A nanobody on a ladder of bacterial strands: what the binding loops were asked to do

Our target is a DUF4097 domain-containing protein from bacteria, and the name is candid: DUF stands for "domain of unknown function".

The target chain, numbered sequentially, reads: MRHLPAIGLLVLAALPLTAQETRFTPALKAGDRLAISNINGSVTVTRTSGSTAEVVVTKTVKKGDGNLVKAIMEEDAGVVRVCTIYLNRDPDRTTCAGRNSIERGKGKELEVEMRYDVRVPSGVVFEGGTVNGEMSVRGLDRPATVNTVNGSITFDGAGASELQTVNGAITASFDRTGWVGASNIRTVNGAITLTLPSDASLEVSGSTVSGGVTSDFNVTTSGRWGPKRFSGTIGGGGRSLELETVNGAITIRKK

The binder is a nanobody, a single antibody domain of 123 residues, also numbered straight along the chain. It started as: QVQLQESGGGLVQPGGSLRLSCAASGDDSNIYSVGWYRQAPGHQRELVAVKRSGKPPNYTESVKGRFTISRDNARKMVYLQMNSLKPEDTAVYYCNAVSVEVEFPRITYDIYWGQGTQVTVSS

Predicted structure:
């Protein structure tokens, strides 16, 4: 005869922290773009040796109907987009296109975290952001674009076209400085720490409104009573790199 | 584009009070945060108070309990109520706003400043 223990067989209390995974495995070749757009949750990005990108989205429902928050993928020639969409105010939404409010998905009746773990093939260009969460990007071999609003950015890789937050620090390490075009690293409320190779060759400039500037490379500072500004030619010069914050220090280190 | 204009500065005795106002004009639909900064003679500009959308205000330590930031979205106004003023509060006060636009796959922001208003605390 079988026992039916009503309590010991079933753990009934754990529904509020249910986690679910959605996985996307698009094929991307060198020169193609992968774009990630999230709102609530962190995004972690690493490089992979294969030609298949991997985007794993972990949904954690803290309050409300988790089916109102989805990750979707769109594929166009040479571009893959994976984004978080919200159906609570737009139940017919099926695309990544459209404006989002930074307050979307927050409220008394819906609280859902979407955490992204992303694997980027060699030579693929990454562009991505979140709003309420940290961005961690490591080992990419093409310049990246990385954004958040309420969170820090940790970056290491070949270089970046843009690293940008509002409330958070930016800690970046570039492997080289020979990429074409200008780059910027910007926050409002947070420090910027940039580590460059000892053989770096670039034009550097920047400012902070409220904070100090420290550099292992020779730079000229100005703005004793206004925003502190600096500029300098590192090595043989070349592409420009601009570092800006409002409330925070700027530190440039040599590897 | 957003334009910011401060008012309400002036001369006040130690222990007195002032209320600064900042009027926003233009397209303020994407304003994420508002704040006040100050710059005293011989010093770098420093954060005084910030109010982010949906978050409680934050203050620099030297003004906690004395200053209050508030926002009236309907009137497009930002206020700084300054109580128990001290000589070291003497500065030009600047209104600040940050707009944030989320348009997949990008997030962009812009920073706006007012022209400043003088606050002088002396006997």
């Amino acid at each position: 005869m079988r026992h039916l223990p009503a309590i010991g067989l079933l753990v009934l209390a754990a529904l509020p922290l249910t986690a679910q995974e959605t996985r996307f495995t698009p094929a991307l070749k060198a020169g193609d773009r992968l774009a990630i757009s999230n709102i609530n949750g962190s995004v972690t990005v690493t490089r992979t040796s294969g030609s298949t990108a991997e985007v794993v989205v972990t949904k954690t429902v803290k309050k409300g109907d988790g089916n109102l928050v989805k990750a979707i993928m769109e594929e166009d020639a040479g571009v893959v987009r994976v984004c978080t969409i919200y159906l609570n105010r737009d139940p017919d939404r099926t695309t990544c296109a459209g404006r989002n409010s930074i307050e979307r998905g927050k409220g008394k009746e819906l609280e859902v975290e979407m955490r992204y773990d992303v694997r980027v093939p060699s030579g693929v260009v990454f562009e991505g952001g979140t709003v309420n969460g940290e961005m961690s990007v490591r080992g990419l071999d093409r310049p990246a674009t990385v954004n958040t609003v309420n969170g820090s950015i940790t970056f290491d890789g070949a270089g970046a076209s843009e690293l940008q937050t509002v409330n958070g620090a930016i800690t970046a390490s570039f492997d080289r400085t020979g990429w074409v075009g200008a780059s910027n690293i910007r926050t409002v409320n947070g420090a910027i720490t940039l580590t460059l190779p000892s053989d770096a060759s670039l034009e550097v400039s920047g400012s902070t409104v409220s904070g100090g500037v420290t550099s292992d490379f020779n730079v000229t500072t100005s703005g004793r009573w206004g925003p502190k500004r600096f500029s300098g030619t590192i090595g043989g010069g070349g592409r420009s790199l601009e570092l800006e914050t409002v409330n925070g220090a700027i530190t440039i280190r040599k590897k | 584009q957003v334009q910011l204009q401060e008012s309400g500065g002036g001369l006040v005795q130690p222990g007195g009070s002032l209320r600064l106002s900042c009027a926003a004009s233009g397209d303020d639909s994407n304003i994420y945060s508002v704040g006040w900064y100050r710059q005293a003679p011989g010093h770098q500009r420093e954060l005084v108070a910030v109010k982010r959308s949906g978050k409680p205000p934050n203050y620099t330590e030297s003004v906690k309990g004395r200053f209050t930031i508030s926002r009236d979205n309907a009137r497009k106004m930002v206020y700084l109520q300054m109580n128990s003023l001290k000589p070291e509060d003497t500065a030009v006060y600047y209104c600040n706003a940050v707009s944030v636009e989320v348009e997949f796959p990008r997030i962009t922001y812009d920073i706006y400043w007012g022209q400043g208003t003088q606050v002088t605390v002396s006997s």

Everything that follows, complexes and binding outcomes alike, was computed from models; nothing was measured.

The site is a broad face of strands and loops. Small and polar residues dominate it, with asparagines recurring at Asn100, Asn132, Asn150, Asn167 and Asn189. Among them sit greasy patches, such as Ile102, Val149, Val166 and Val188, and a few charges, notably Arg33, Glu127, Glu162 and Arg186. In the starting model, the nanobody's third binding loop (CDR3) lay across much of this face, the first two loops reached the asparagine-rich edge, and part of the framework rested on the target around Val209, Ser210 and Val246.

The first design carried p.Ser53His, in the second loop. The original serine only grazed the target's Glu103. This design was predicted to bind about as well as the starting nanobody, which therefore stayed the reference. The histidine did rest against Glu103, but binder Arg52 lost its packing on Asn167 and Ile107 lost a backbone hydrogen bond to Gln164, so the new contact may simply have been offset.

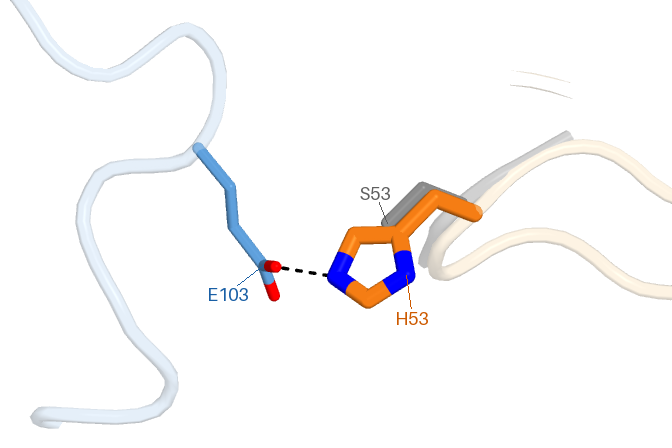
p.Ser53His beside the target's Glu103, with the old side chain in gray, the new one in orange and the target in blue. Each close-up shows one of several predicted models, with close polar atoms joined by dashes; the text goes by what most predictions agree on, which may be fewer bonds.

The same serine was then replaced by a positive charge, p.Ser53Arg, again facing Glu103. Would a charge pair do more? The prediction was no clear change, and the reference stood. Arginine formed the salt bridge in the model, yet Tyr109 lost its packing on Thr165 and a side-chain hydrogen bond to the backbone of Arg186. An exposed salt bridge often adds little, which would fit this result.

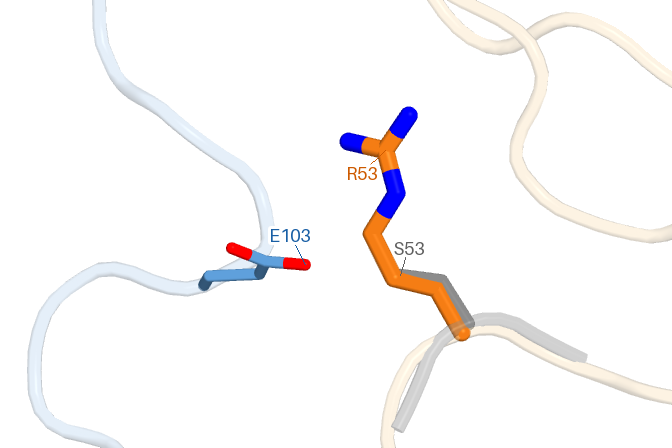
p.Ser53Arg beside the target's Glu103.

Next came p.Tyr109Phe, in CDR3. The tyrosine lay against Gln164, Thr165, Val166, Arg186 and Val188, and its side chain hydrogen-bonded to the backbone of Thr165 and Arg186. Removing the hydroxyl gave a design predicted to bind more tightly, and it became the reference. Phenylalanine kept all that packing, added Thr187, and made a hydrogen bond to Arg186 through its own backbone. Perhaps the plain ring suits this largely buried spot better than one with a polar group to satisfy.

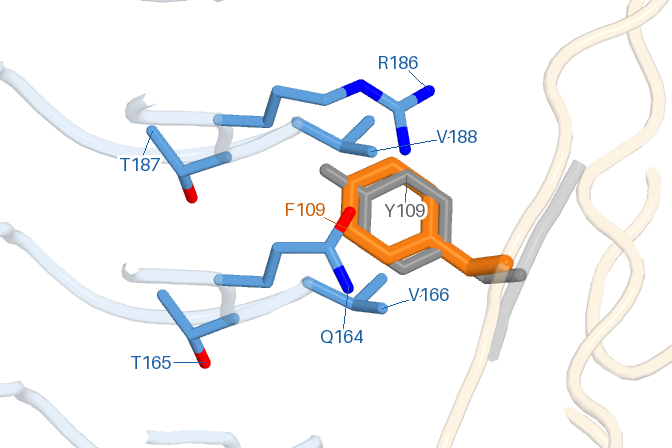
p.Tyr109Phe with the target's Gln164, Thr165, Val166, Arg186, Thr187 and Val188.

Five residues back in the same loop, p.Phe104Leu exchanged an aromatic ring for a smaller greasy side chain. The phenylalanine had packed on Ser37, Ile39, Cys83 and Asn100. This design, too, was predicted to bind more tightly, and it took over as the reference. Leucine kept Ser37 and Ile39 and turned to Gly129 and Thr130, while neighboring Pro105 gained packing on Gly128 and a backbone hydrogen bond to Asn147. Some contacts nearby were lost, including Val100 on Val149. The smaller side chain may have let the loop settle better.

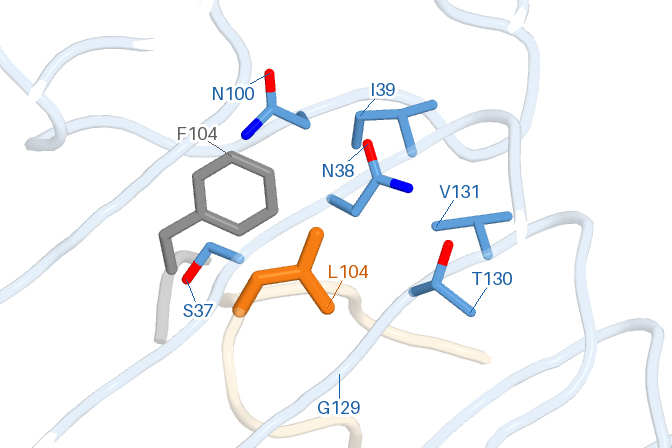
p.Phe104Leu with the target's Ser37, Asn38, Ile39, Asn100, Gly129, Thr130 and Val131.

How particular is that position about shape? The following design carried p.Leu104Ile, replacing the leucine that now touched Ser37, Ile39, Gly129 and Thr130. It was predicted to bind more weakly, so the reference kept its leucine. Isoleucine exchanged Ile39 for Val131, and both Tyr32 and Val100 lost their packing on Ile102. The two side chains are equally large and greasy, so the likelier culprit is shape: isoleucine branches right beside the backbone.

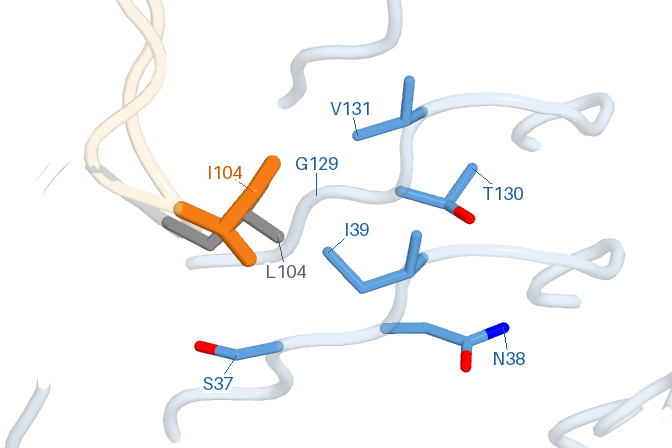
p.Leu104Ile with the target's Ser37, Asn38, Ile39, Gly129, Thr130 and Val131.

Three substitutions then arrived together: p.Ser53Asn, p.Leu104Gly and p.Phe109Leu. Before them, Ser53 grazed Glu103, Leu104 held its four contacts, and Phe109 packed on Gln164, Val166, Arg186, Thr187 and Val188. The combination was predicted to bind about equally well, and the reference did not move. Asn53 still only grazed Glu103, Gly104 had little more than a brush with Ser37, and Leu109 kept just Arg186 and Val188. With so much contact gone, the contacts do not explain the level result, nor can it be divided among the three.

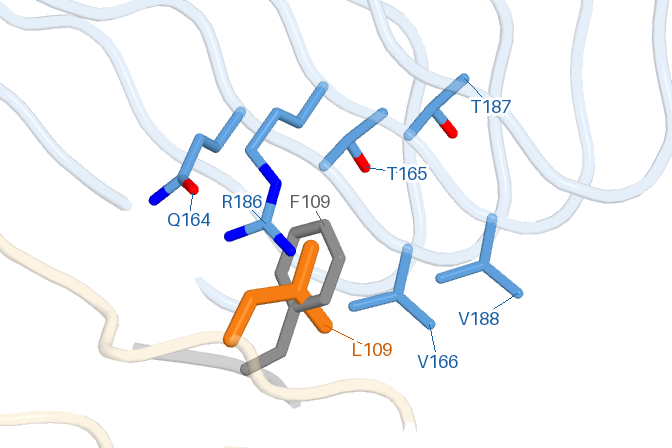
p.Phe109Leu with the target's Gln164, Thr165, Val166, Arg186, Thr187 and Val188.

Attention moved to the neighboring proline with p.Pro105Lys. Pro105 packed on Glu127 and Gly128, and its backbone hydrogen-bonded to Asn147. The substitution was predicted to bind much more weakly, and the reference was retained. Although an acidic residue was nearby, the modelled lysine lay along Arg81, positive against positive, and Leu104 lost Gly129 and Thr130. Losing the proline's snug contacts probably hurt, with the charge clash perhaps adding to it.

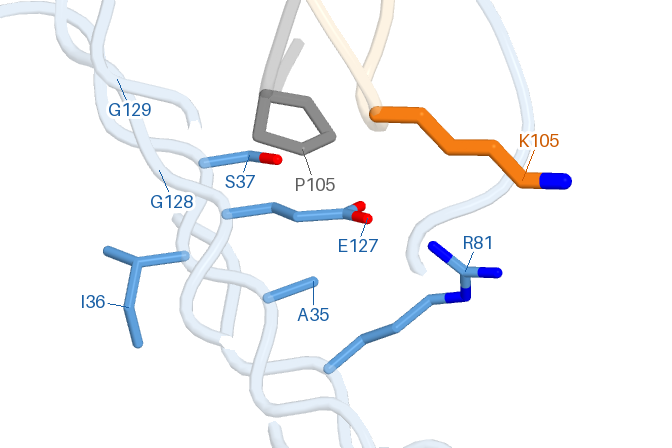
p.Pro105Lys with the target's Ala35, Ile36, Ser37, Arg81, Glu127, Gly128 and Gly129.

At the start of this stretch of CDR3, p.Glu101Tyr replaced an acid that made only slight contact with the target's Arg99. Binding was predicted to be essentially unchanged, so the reference remained. Tyrosine did pack on Arg99, but one added contact at the rim of the interface may count for little.

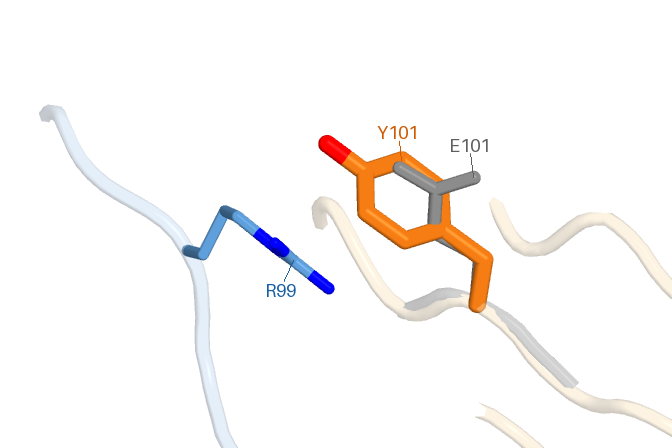
p.Glu101Tyr beside the target's Arg99.

Position 104 came up again with p.Leu104Met, a side chain that is long, flexible and still greasy. The leucine's contacts were as before: Ser37, Ile39, Gly129 and Thr130. The two were predicted to bind about equally, and leucine stayed in the reference. Methionine gave up Ile39, picked up Val131, and added a backbone hydrogen bond to Ser37. Like leucine, it is unbranched beside the backbone, which may be why it was tolerated.

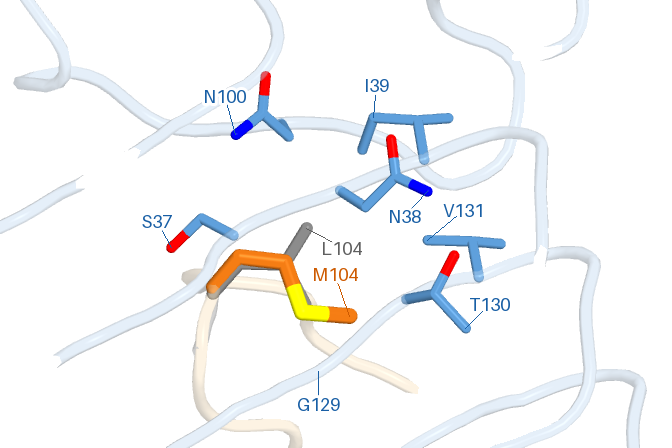
p.Leu104Met with the target's Ser37, Asn38, Ile39, Asn100, Gly129, Thr130 and Val131.

Then p.Glu101Lys reversed the charge opposite Arg99, which the glutamate had scarcely met. Again no real difference was predicted, and the reference was unchanged. Lysine held no lasting contact with the target, and Val100 lost its packing on Ile102. Since the glutamate had contributed so little contact, there was probably little attraction to lose.

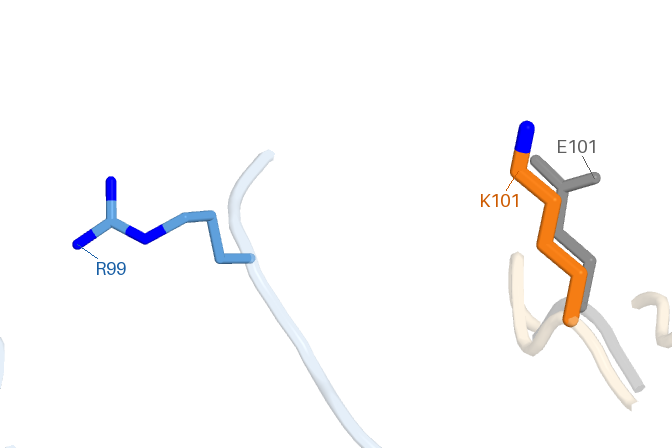
p.Glu101Lys beside the target's Arg99.

Back at the proline, p.Pro105Thr offered a small, uncharged replacement for the residue touching Glu127, Gly128 and Asn147. It was predicted to bind much more weakly, and the reference held. Threonine packed on Ala35 alone, and Leu104 lost Ser37 and Gly129. There was no added charge to blame this time, so the likelier cause is the loss of proline itself, whose rigid ring helps fix the shape of a loop.

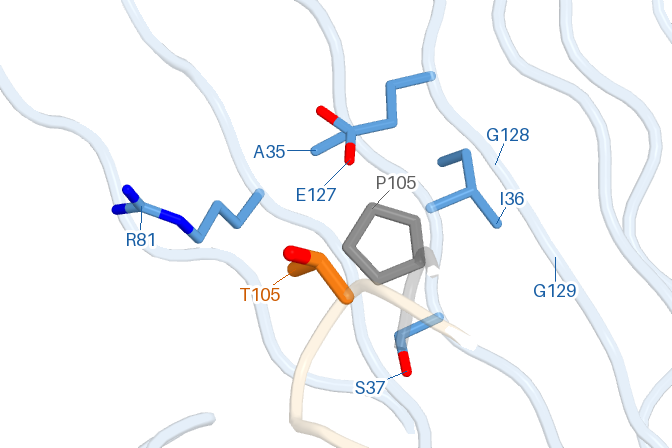
p.Pro105Thr with the target's Ala35, Ile36, Ser37, Arg81, Glu127, Gly128 and Gly129.

An aromatic ring was placed opposite Glu103 by p.Ser53Tyr, where serine had made only passing contact. The prediction was a tie, and the reference carried on. Tyrosine packed on Glu103, but a ring has no strong attraction to an acid, which may be why the extra contact brought no visible benefit.

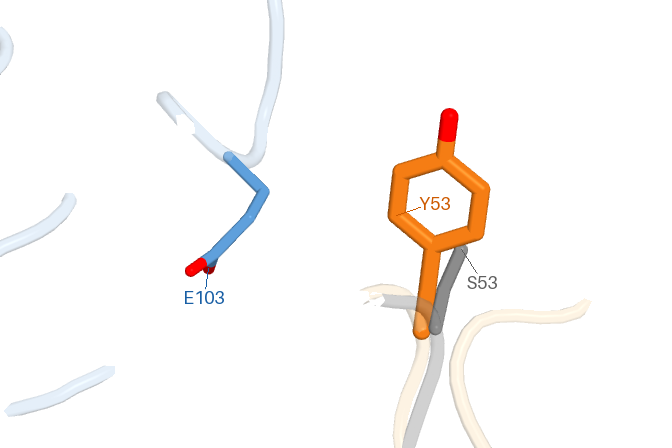
p.Ser53Tyr beside the target's Glu103.

Another trio followed, in the first two loops: p.Tyr32Val, p.Arg52His and p.Gly54Val. Tyr32 packed on Ile102, Val149 and Val166, and its side chain hydrogen-bonded to Asn150 and Asn167. Arg52 hydrogen-bonded to Asn150 and packed on Asn167, while Gly54 had no steady contact. Together they were predicted to bind more tightly, and the trio entered the reference. Val32 kept Val149 and Val166 and made a backbone hydrogen bond to Asn167; His52 kept Asn167; Val54 now packed on Asn150. Elsewhere, Ser33 gained a hydrogen bond to Asn189 and the backbone of Leu47 one to Ser210. More greasy contact with fewer polar demands is a plausible reason, but no single substitution can claim the gain.

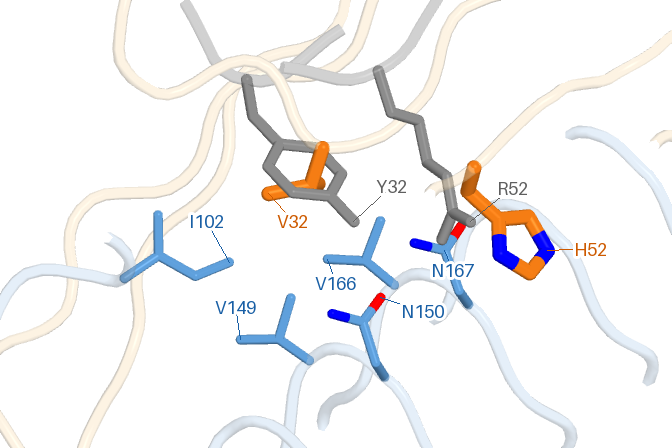
p.Tyr32Val and p.Arg52His with the target's Ile102, Val149, Asn150, Val166 and Asn167.

With that reference, p.Arg106His altered a CDR3 arginine that made a salt bridge with Glu127, packed on Thr145, and sat near the like-charged Arg33. Binding was predicted to be about the same, and the arginine stayed. Histidine touched Glu127, Thr145, Asn147 and Glu162 only lightly. Repulsion from Arg33 may have been cancelling much of what the salt bridge gave.

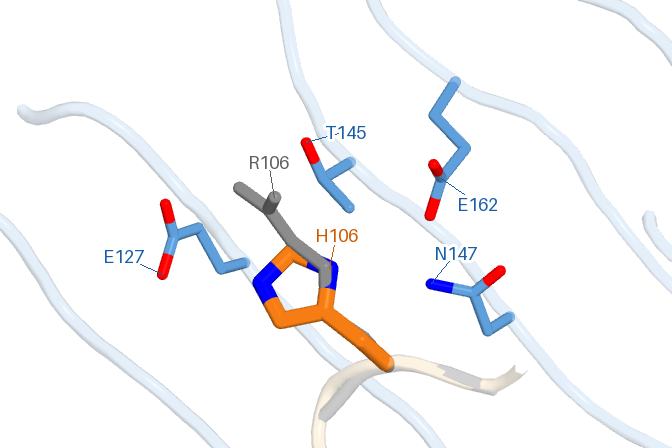
p.Arg106His with the target's Glu127, Thr145, Asn147 and Glu162.

The overall best was therefore the design that brought in Val32, His52 and Val54, on top of Leu104 and Phe109. It was predicted to bind much more tightly than the starting nanobody, and its sequence is: QVQLQESGGGLVQPGGSLRLSCAASGDDSNIVSVGWYRQAPGHQRELVAVKHSVKPPNYTESVKGRFTISRDNARKMVYLQMNSLKPEDTAVYYCNAVSVEVELPRITFDIYWGQGTQVTVSS

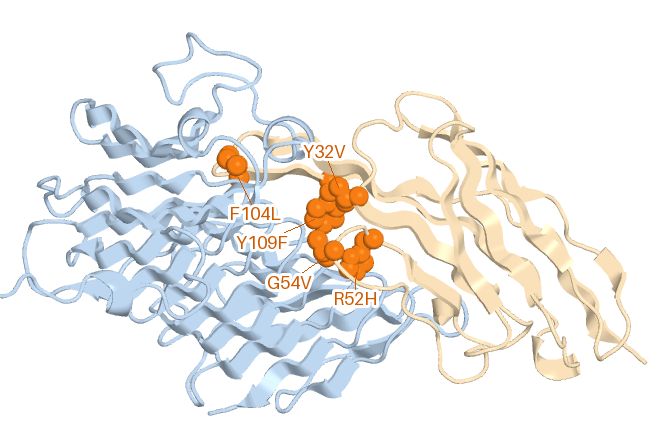
The whole final complex, with the target in pale blue, the binder in pale orange and the side chains that differ from the start as orange spheres.

So what does this target want from a binder? The predictions favor a CDR3 that lies closely along the strands. At 105, keep proline: both replacements were costly. At 104, choose a greasy side chain unbranched beside the backbone; leucine and methionine came out level, and isoleucine fell behind. At 109, phenylalanine beat tyrosine against Val166, Arg186 and Val188, while leucine was seen only in company. Valines at 32 and 54 with histidine at 52 suited the asparagine-rich edge as a set, their separate shares unknown. Positions 53 and 101 offered little leverage, even when a salt bridge to Glu103 formed, and 106 accepted histidine in place of arginine. Above all, avoid disturbing the proline turn, and do not count on a new contact at the rim to improve binding by itself.